The starting design was a 119-residue nanobody directed at bacterial riboflavin synthase. It had no reliably predicted position on that target, so none of its contacts could be assigned. All structures and binding changes described here came from a computational model, not from measurement.

Target: MFTGIIEKVGKINSIEANRFVISHDFEESFELGESIALNGMCATVVEFSSNDISVDIIQESRKLTTFGTAQPRDLVNLERAAKIGHRNSGHNVTGHIDEVGEIIKLEWIEDFWLVRVKINPLHRAWLVHKGSVALEGISLTVSGVSDLKANDAWFEVSIIPHTWEHTTLKTRAVGDKVNVEFDILGKYALNQV

Starting nanobody: QVQLVESGGGLVQAGGSLRLSCAASGYTLSNHPTGWYRQAPGKERELVAGIRRTGDVIYYADSVKGRFTISRDNAKNTVYLQMNSLKPEDTAVYYCAAPDPDNPYGVYWGQGTQVTVSS

Residues are numbered sequentially along each chain, not by an antibody scheme. Each mutant was made from, and compared with, the best design so far, called the reference.

## Mutant 1: R52F+Y105W

The binder's Arg52 in CDR2 and Tyr105 in CDR3, neither with known partners, became phenylalanine and tryptophan. Carrying both edits, the nanobody was impaired in predicted binding. Its position remained uncertain, leaving no contacts to explain why.

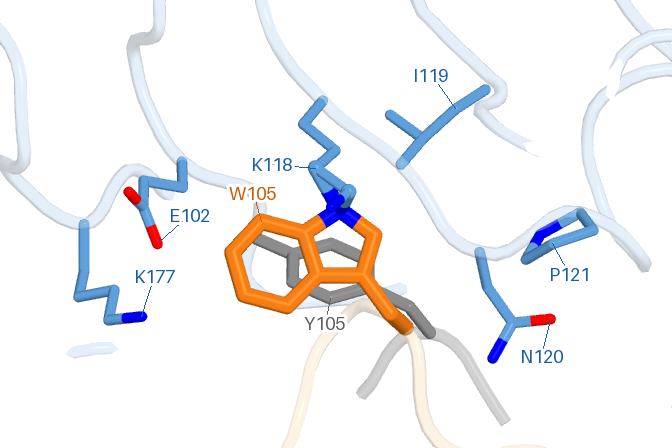
Y105W near the target's Glu102, Lys118, Ile119 and Lys177, with the old side chain gray, the new one orange and target residues blue. In every panel, a dashed line is a polar contact in that particular model; the description keeps to bonds found in a majority of the models.

## Mutant 2: I58K

The binder's Ile58 in CDR2, also without assigned contacts, became lysine. This mutant plausibly bound worse, according to the model. Again no dependable pose emerged to suggest a cause.

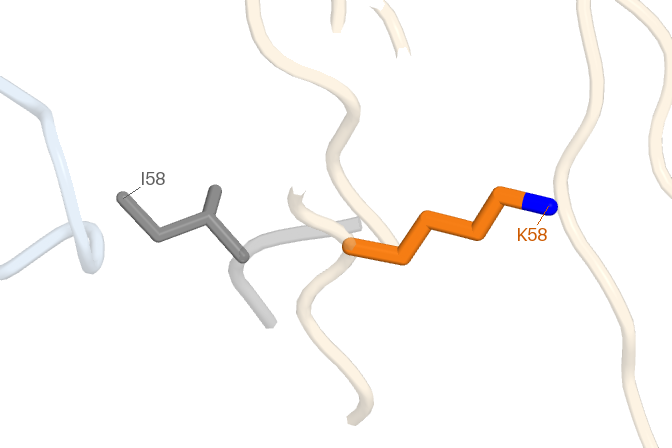
I58K, with the old binder laid onto the new pose and no target residue close enough to draw.

## Mutant 3: D100N+V107L

In the binder's CDR3, Asp100 lost its charge and Val107 was lengthened; neither had established partners. With these edits introduced, binding was expected to weaken. The nanobody still could not be placed, and the two effects could not be separated.

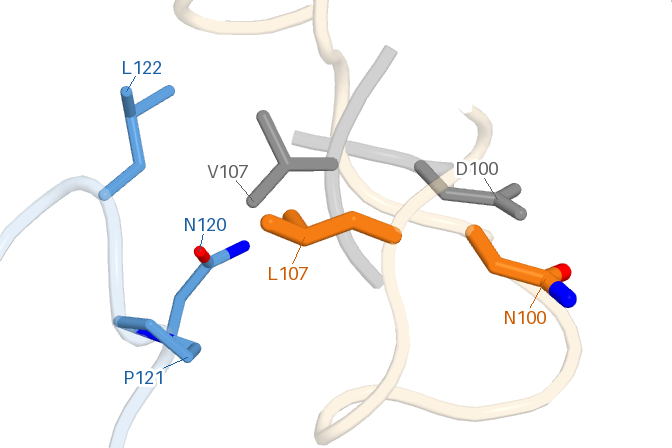
D100N+V107L near the target's Asn120, Pro121 and Leu122.

## Mutant 4: I58L

The binder's Ile58, still without assigned contacts, was exchanged for its isomer leucine. The predicted interaction was reinforced, and this mutant became the reference. A credible pose appeared, with Leu58 against the target's Trp126, Phe182 and Ile184. Leucine branches farther from the backbone than isoleucine, which may have suited this hydrophobic patch.

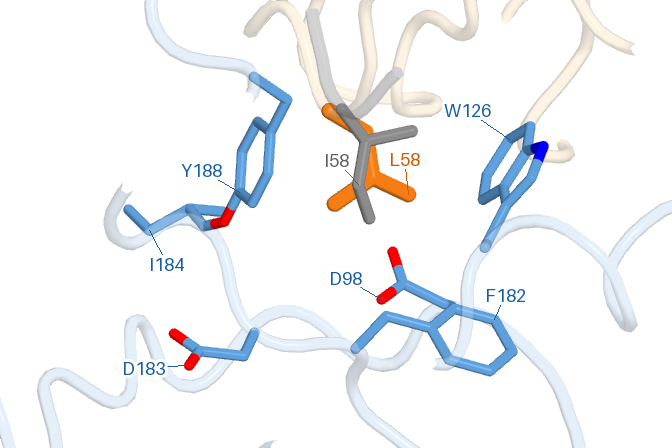
I58L near the target's Trp126, Phe182 and Ile184.

## Mutant 5: L58K+V107L

The binder's Leu58, lying on that patch, became lysine, while its Val107, resting on the target's Leu122, became leucine. The computed verdict was far better, and both edits passed into the reference.

The pose shifted. Lys58 only grazed the target's Trp126, while the binder's Arg52 took over packing against Trp126 and Phe182. Leu107 covered the target's Pro121 as well as Leu122. The binder's Pro33 also moved onto Leu122, giving up the target's Asp98 and Trp126 and a backbone hydrogen bond to His123. Lys58 and Leu107 had each appeared in a poorer mutant, so the gain probably depended on their combination and the new seating.

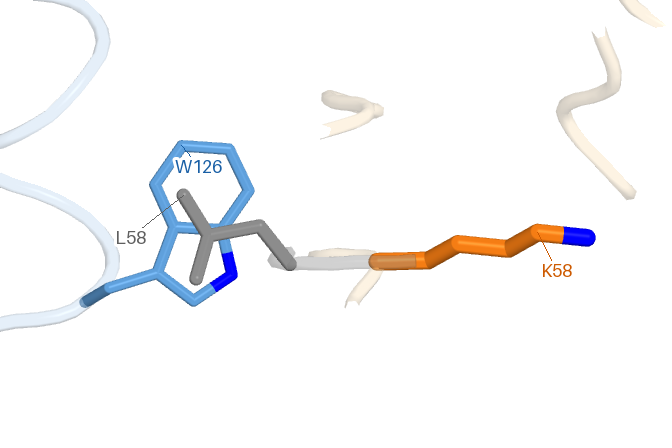
L58K near the target's Trp126, with the old binder laid onto the new pose.

## Mutant 6: T54V+G55F+P104Y

In the binder's CDR2, Thr54 brushed the target's His96 and Gly55 had no lasting partner; in CDR3, the backbone of Pro104 hydrogen-bonded to the target's Asn120. Carrying valine, phenylalanine and tyrosine at these sites, the nanobody improved in predicted binding and became the reference.

Val54 packed against the target's His96 and Asp98, and Phe55 against Thr94, His96 and Ile184. Tyr104 kept the backbone bond and added packing on the target's Glu99 and Asn120. The binder's Arg53 gained contact with the target's Leu64 and a bond to the Asp98 backbone, while its Tyr105 traded a bond to the target's Glu102 backbone for one to Lys177. Burying more surface probably helped, although no edit could be credited alone.

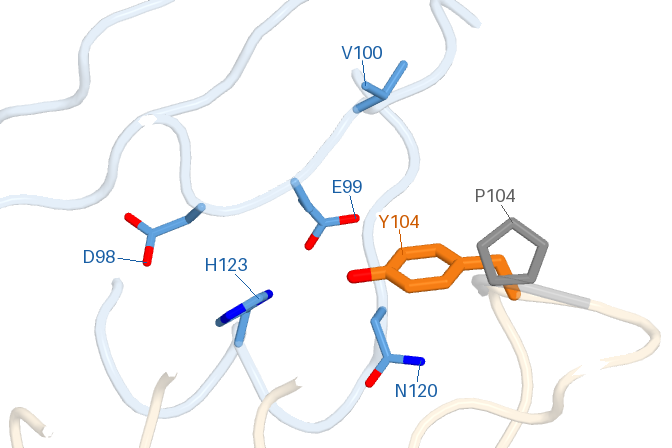
P104Y near the target's Glu99, Asn120 and His123.

## Mutant 7: V54I+F55I+P99S

The binder's Val54 and Phe55, both on the target's His96, became isoleucines, and its CDR3 Pro99, packed against the target's Asn120, became serine. By prediction, this mutant bound far worse.

Neither isoleucine held a steady contact, Ser99 only skimmed the target's Asn120 and Leu122, and the binder's Tyr105 lost its bond to Lys177. Hydrophobicity alone seemed insufficient: isoleucine lacks phenylalanine's flat face, and removing proline may have loosened CDR3.

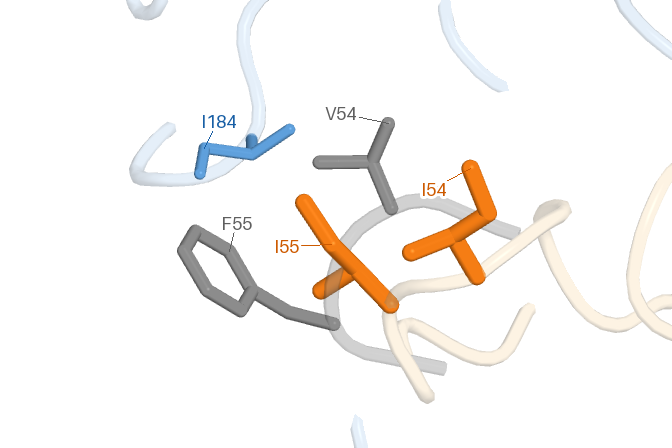
V54I+F55I near the target's Ile184, with the old binder laid onto the new pose.

## Mutant 8: F55W+K58E

The binder's Phe55, on the target's Thr94, His96 and Ile184, was enlarged, and Lys58, at the edge of the target's Trp126, had its charge reversed. With these edits, binding was expected to stay about the same, and the reference stood.

Trp55 kept the target's Thr94 and Ile184 but exchanged His96 for Met1, and Glu58 made a backbone hydrogen bond to Trp126. Elsewhere, the binder's Asn31 gained the target's Leu64, its Arg53 lost the Asp98 bond, and its Val57 left Trp126. Unless the edits offset each other, position 55 accepted a larger ring and position 58 either charge.

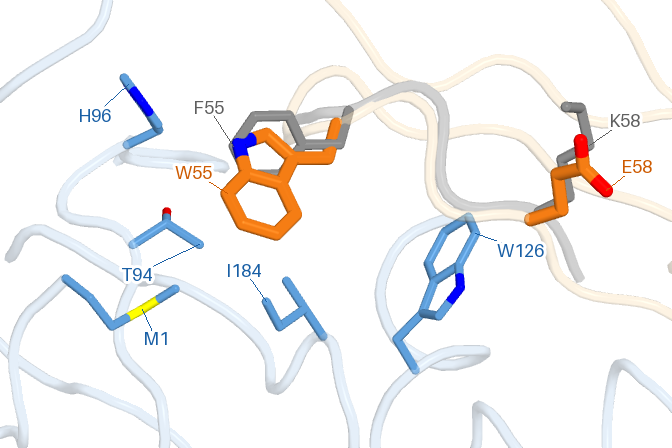
F55W+K58E near the target's Met1, Thr94, His96, Trp126 and Ile184.

## Mutant 9: Y104N

The binder's Tyr104, which lay against the target's Glu99 and Asn120, became asparagine. The modelled interaction was essentially undisturbed, and the edit was not kept.

Asn104 lost the packing but retained the backbone bond to Asn120, as proline and tyrosine had. The ring therefore looked dispensable, as did three other contacts that lapsed: the binder's Arg53, Val57 and Tyr105 with the target's Asp98, Trp126 and Lys177, respectively.

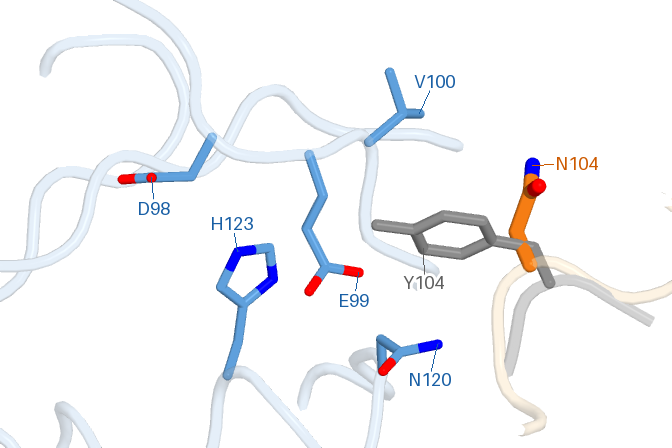
Y104N near the target's Glu99, Asn120 and His123.

## Mutant 10: I51E+L107G

The binder's Ile51, in slight contact with the target's Trp126, became glutamate, and Leu107, covering the target's Pro121 and Leu122, became glycine. In brief, the prediction was far worse. No reliable pose survived. Stripping away the leucine's nonpolar cover could have been responsible, as could charging a position that usually faces the nanobody's core.

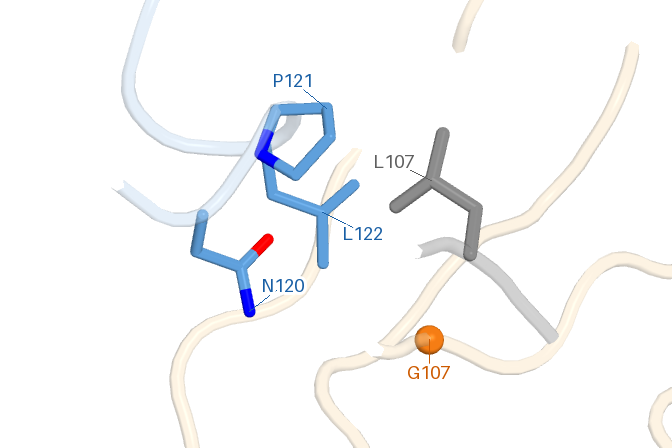
L107G near the target's Asn120, Pro121 and Leu122.

## Mutant 11: I51M+V57Y+Y105S

The binder's Ile51 and Val57 both bordered the target's Trp126. Its Tyr105 packed against the target's Gly101, Glu102, Lys118 and Ile119, and hydrogen-bonded to Lys177 and the Val100 backbone. Carrying methionine, tyrosine and serine in their places, the nanobody was severely impaired in predicted binding.

Met51 had no stable partner, Tyr57 reached the target's Trp126 and Ile184, and Ser105 retained only Lys118. The binder's Tyr104 also stopped packing on Asn120. Losing the broadly connected Tyr105 was the likeliest cause, though it was not isolated.

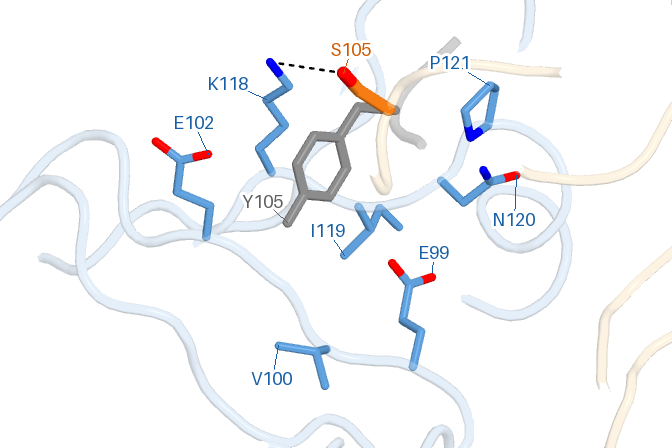
Y105S near the target's Val100, Glu102, Lys118 and Ile119.

## Mutant 12: R53G+G106L

The binder's Arg53, which touched the target's Leu64 and bonded to the backbone of Ile97 and Asp98, became glycine. Its Gly106, backbone-bonded to the target's Asn120, became leucine. The model suggested much the same binding, so the reference remained.

Gly53 scarcely reached Asp98, while Leu106 preserved the backbone bond. The binder's Leu47 gained the target's Leu122 as Leu107 lost it, and its Val54 and Val57 left Asp98 and Trp126. The contacts did not readily explain why so many losses cost so little.

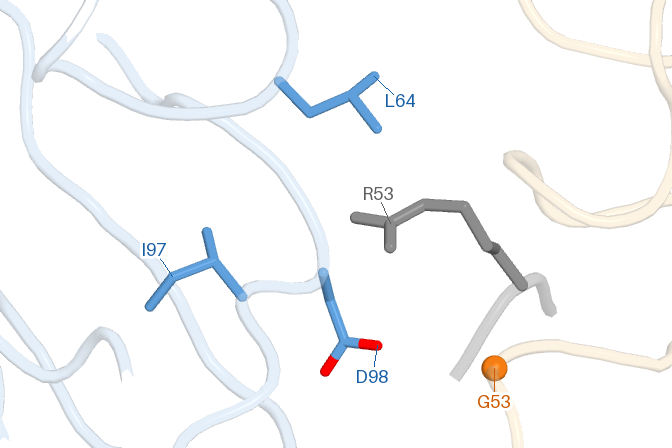
R53G near the target's Leu64, Ile97 and Asp98.

## Mutant 13: I51W+V54Y+Y105D

The binder's Ile51, beside the target's Trp126, and Val54, on His96 and Asp98, became large aromatics; its Tyr105, spanning the target's Glu102 and Lys118, became aspartate. With these introduced, binding was expected to weaken sharply. The pose became indeterminate. Crowding in CDR2 may have contributed, as may replacing a broad ring with a short acid near Glu102.

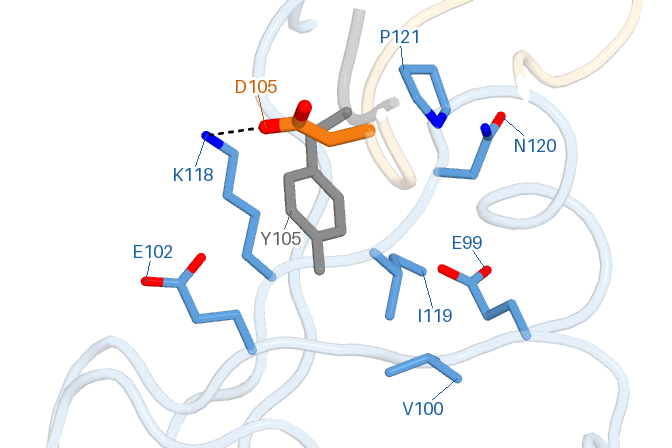
Y105D near the target's Glu99, Val100, Glu102 and Lys118.

## Mutant 14: Y59L

The binder's Tyr59 in CDR2, resting on the target's helical Ala125 and Trp126, became leucine. The predicted interaction was left about as it was, and the edit was not adopted.

Leu59 kept both partners and, along with the binder's Leu47, reached the target's Leu190. The binder's Pro99 gained Leu122, while its Arg53 lost the Asp98 bond. Nonpolar bulk apparently sufficed here, without ring or hydroxyl.

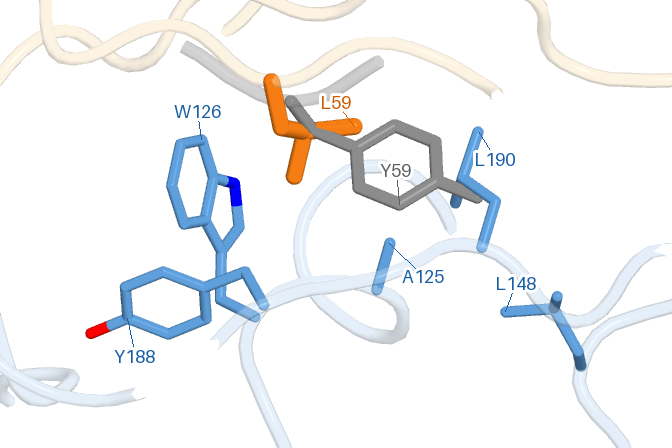
Y59L near the target's Ala125, Trp126 and Leu190.

## Mutant 15: P33R+Y104F+Y105S

The binder's Pro33 in CDR1, seated on the target's Leu122 and His123, became arginine. Its Tyr104, on the target's Glu99 and Asn120, became phenylalanine, and Tyr105, on Glu102 and Lys118, became serine. The computed result was far worse, with no trustworthy pose. Since position 104 had tolerated asparagine, suspicion fell on the loss of Tyr105 and the long, charged Arg33.

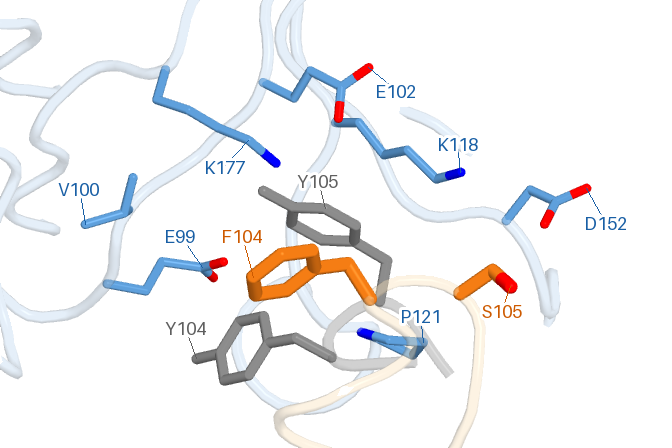
Y104F+Y105S laid onto the earlier design's pose, near the target's Glu99, Glu102, Lys118 and Lys177.

## Mutant 16: N31S+P33Q+L107V

The binder's Asn31, just reaching the target's Glu60 and Leu64, became serine. Its Pro33 and Leu107, both against the target's Leu122, became glutamine and valine. Carrying these edits, the nanobody was greatly impaired in predicted binding and could no longer be placed. Disturbing two partners of Leu122 at once seemed a likelier cause than changing the peripheral Asn31.

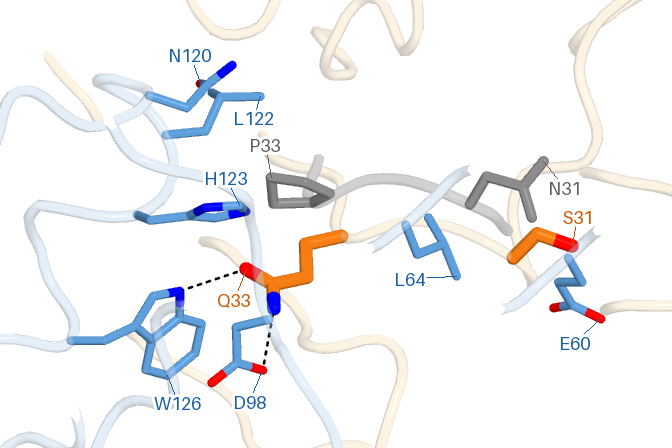
N31S+P33Q near the target's Glu60, Leu64, Leu122 and His123.

## The final design

Mutant 6 was the best overall, differing from the start by T54V+G55F+I58K+P104Y+V107L. It had a confidently modelled interface and far better predicted binding than the starting nanobody.

Final nanobody: QVQLVESGGGLVQAGGSLRLSCAASGYTLSNHPTGWYRQAPGKERELVAGIRRVFDVKYYADSVKGRFTISRDNAKNTVYLQMNSLKPEDTAVYYCAAPDPDNYYGLYWGQGTQVTVSS

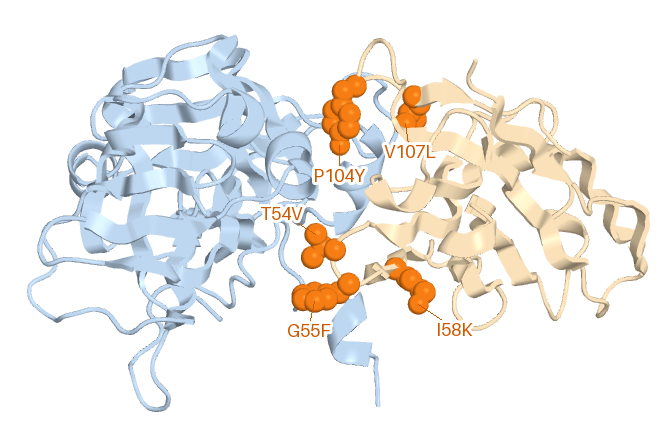
The final complex, with the target pale blue, the binder pale orange and side chains that differ from the start as orange spheres.

The predictions favored nonpolar cover for the target's helical Pro121 to Trp126 stretch, supplied by the binder's Pro33, framework Tyr37, Leu107 and either tyrosine or leucine at 59. In CDR2, they favored a compact Val54 and an aromatic residue at 55 over the target's loop residues Thr94, His96 and Ile184. The binder's Arg52 suited the mixed surface nearby, packing on the target's Trp126 and Phe182, forming a salt bridge with Asp98 and bonding to the backbone of Phe182 and Asp183. In CDR3, Tyr105 offered both a ring and hydrogen bonding to the target's strands, while positions 104 and 106 held the target's Asn120 through their backbones.

Binder positions 53, 58, 104 and 106 appeared tolerant in this pose. The predictions disfavored combinations that replaced the binder's Pro33, Ile51, Pro99 or Tyr105, enlarged Val54, removed the ring at 55 or shortened Leu107, although none of those edits was tested alone.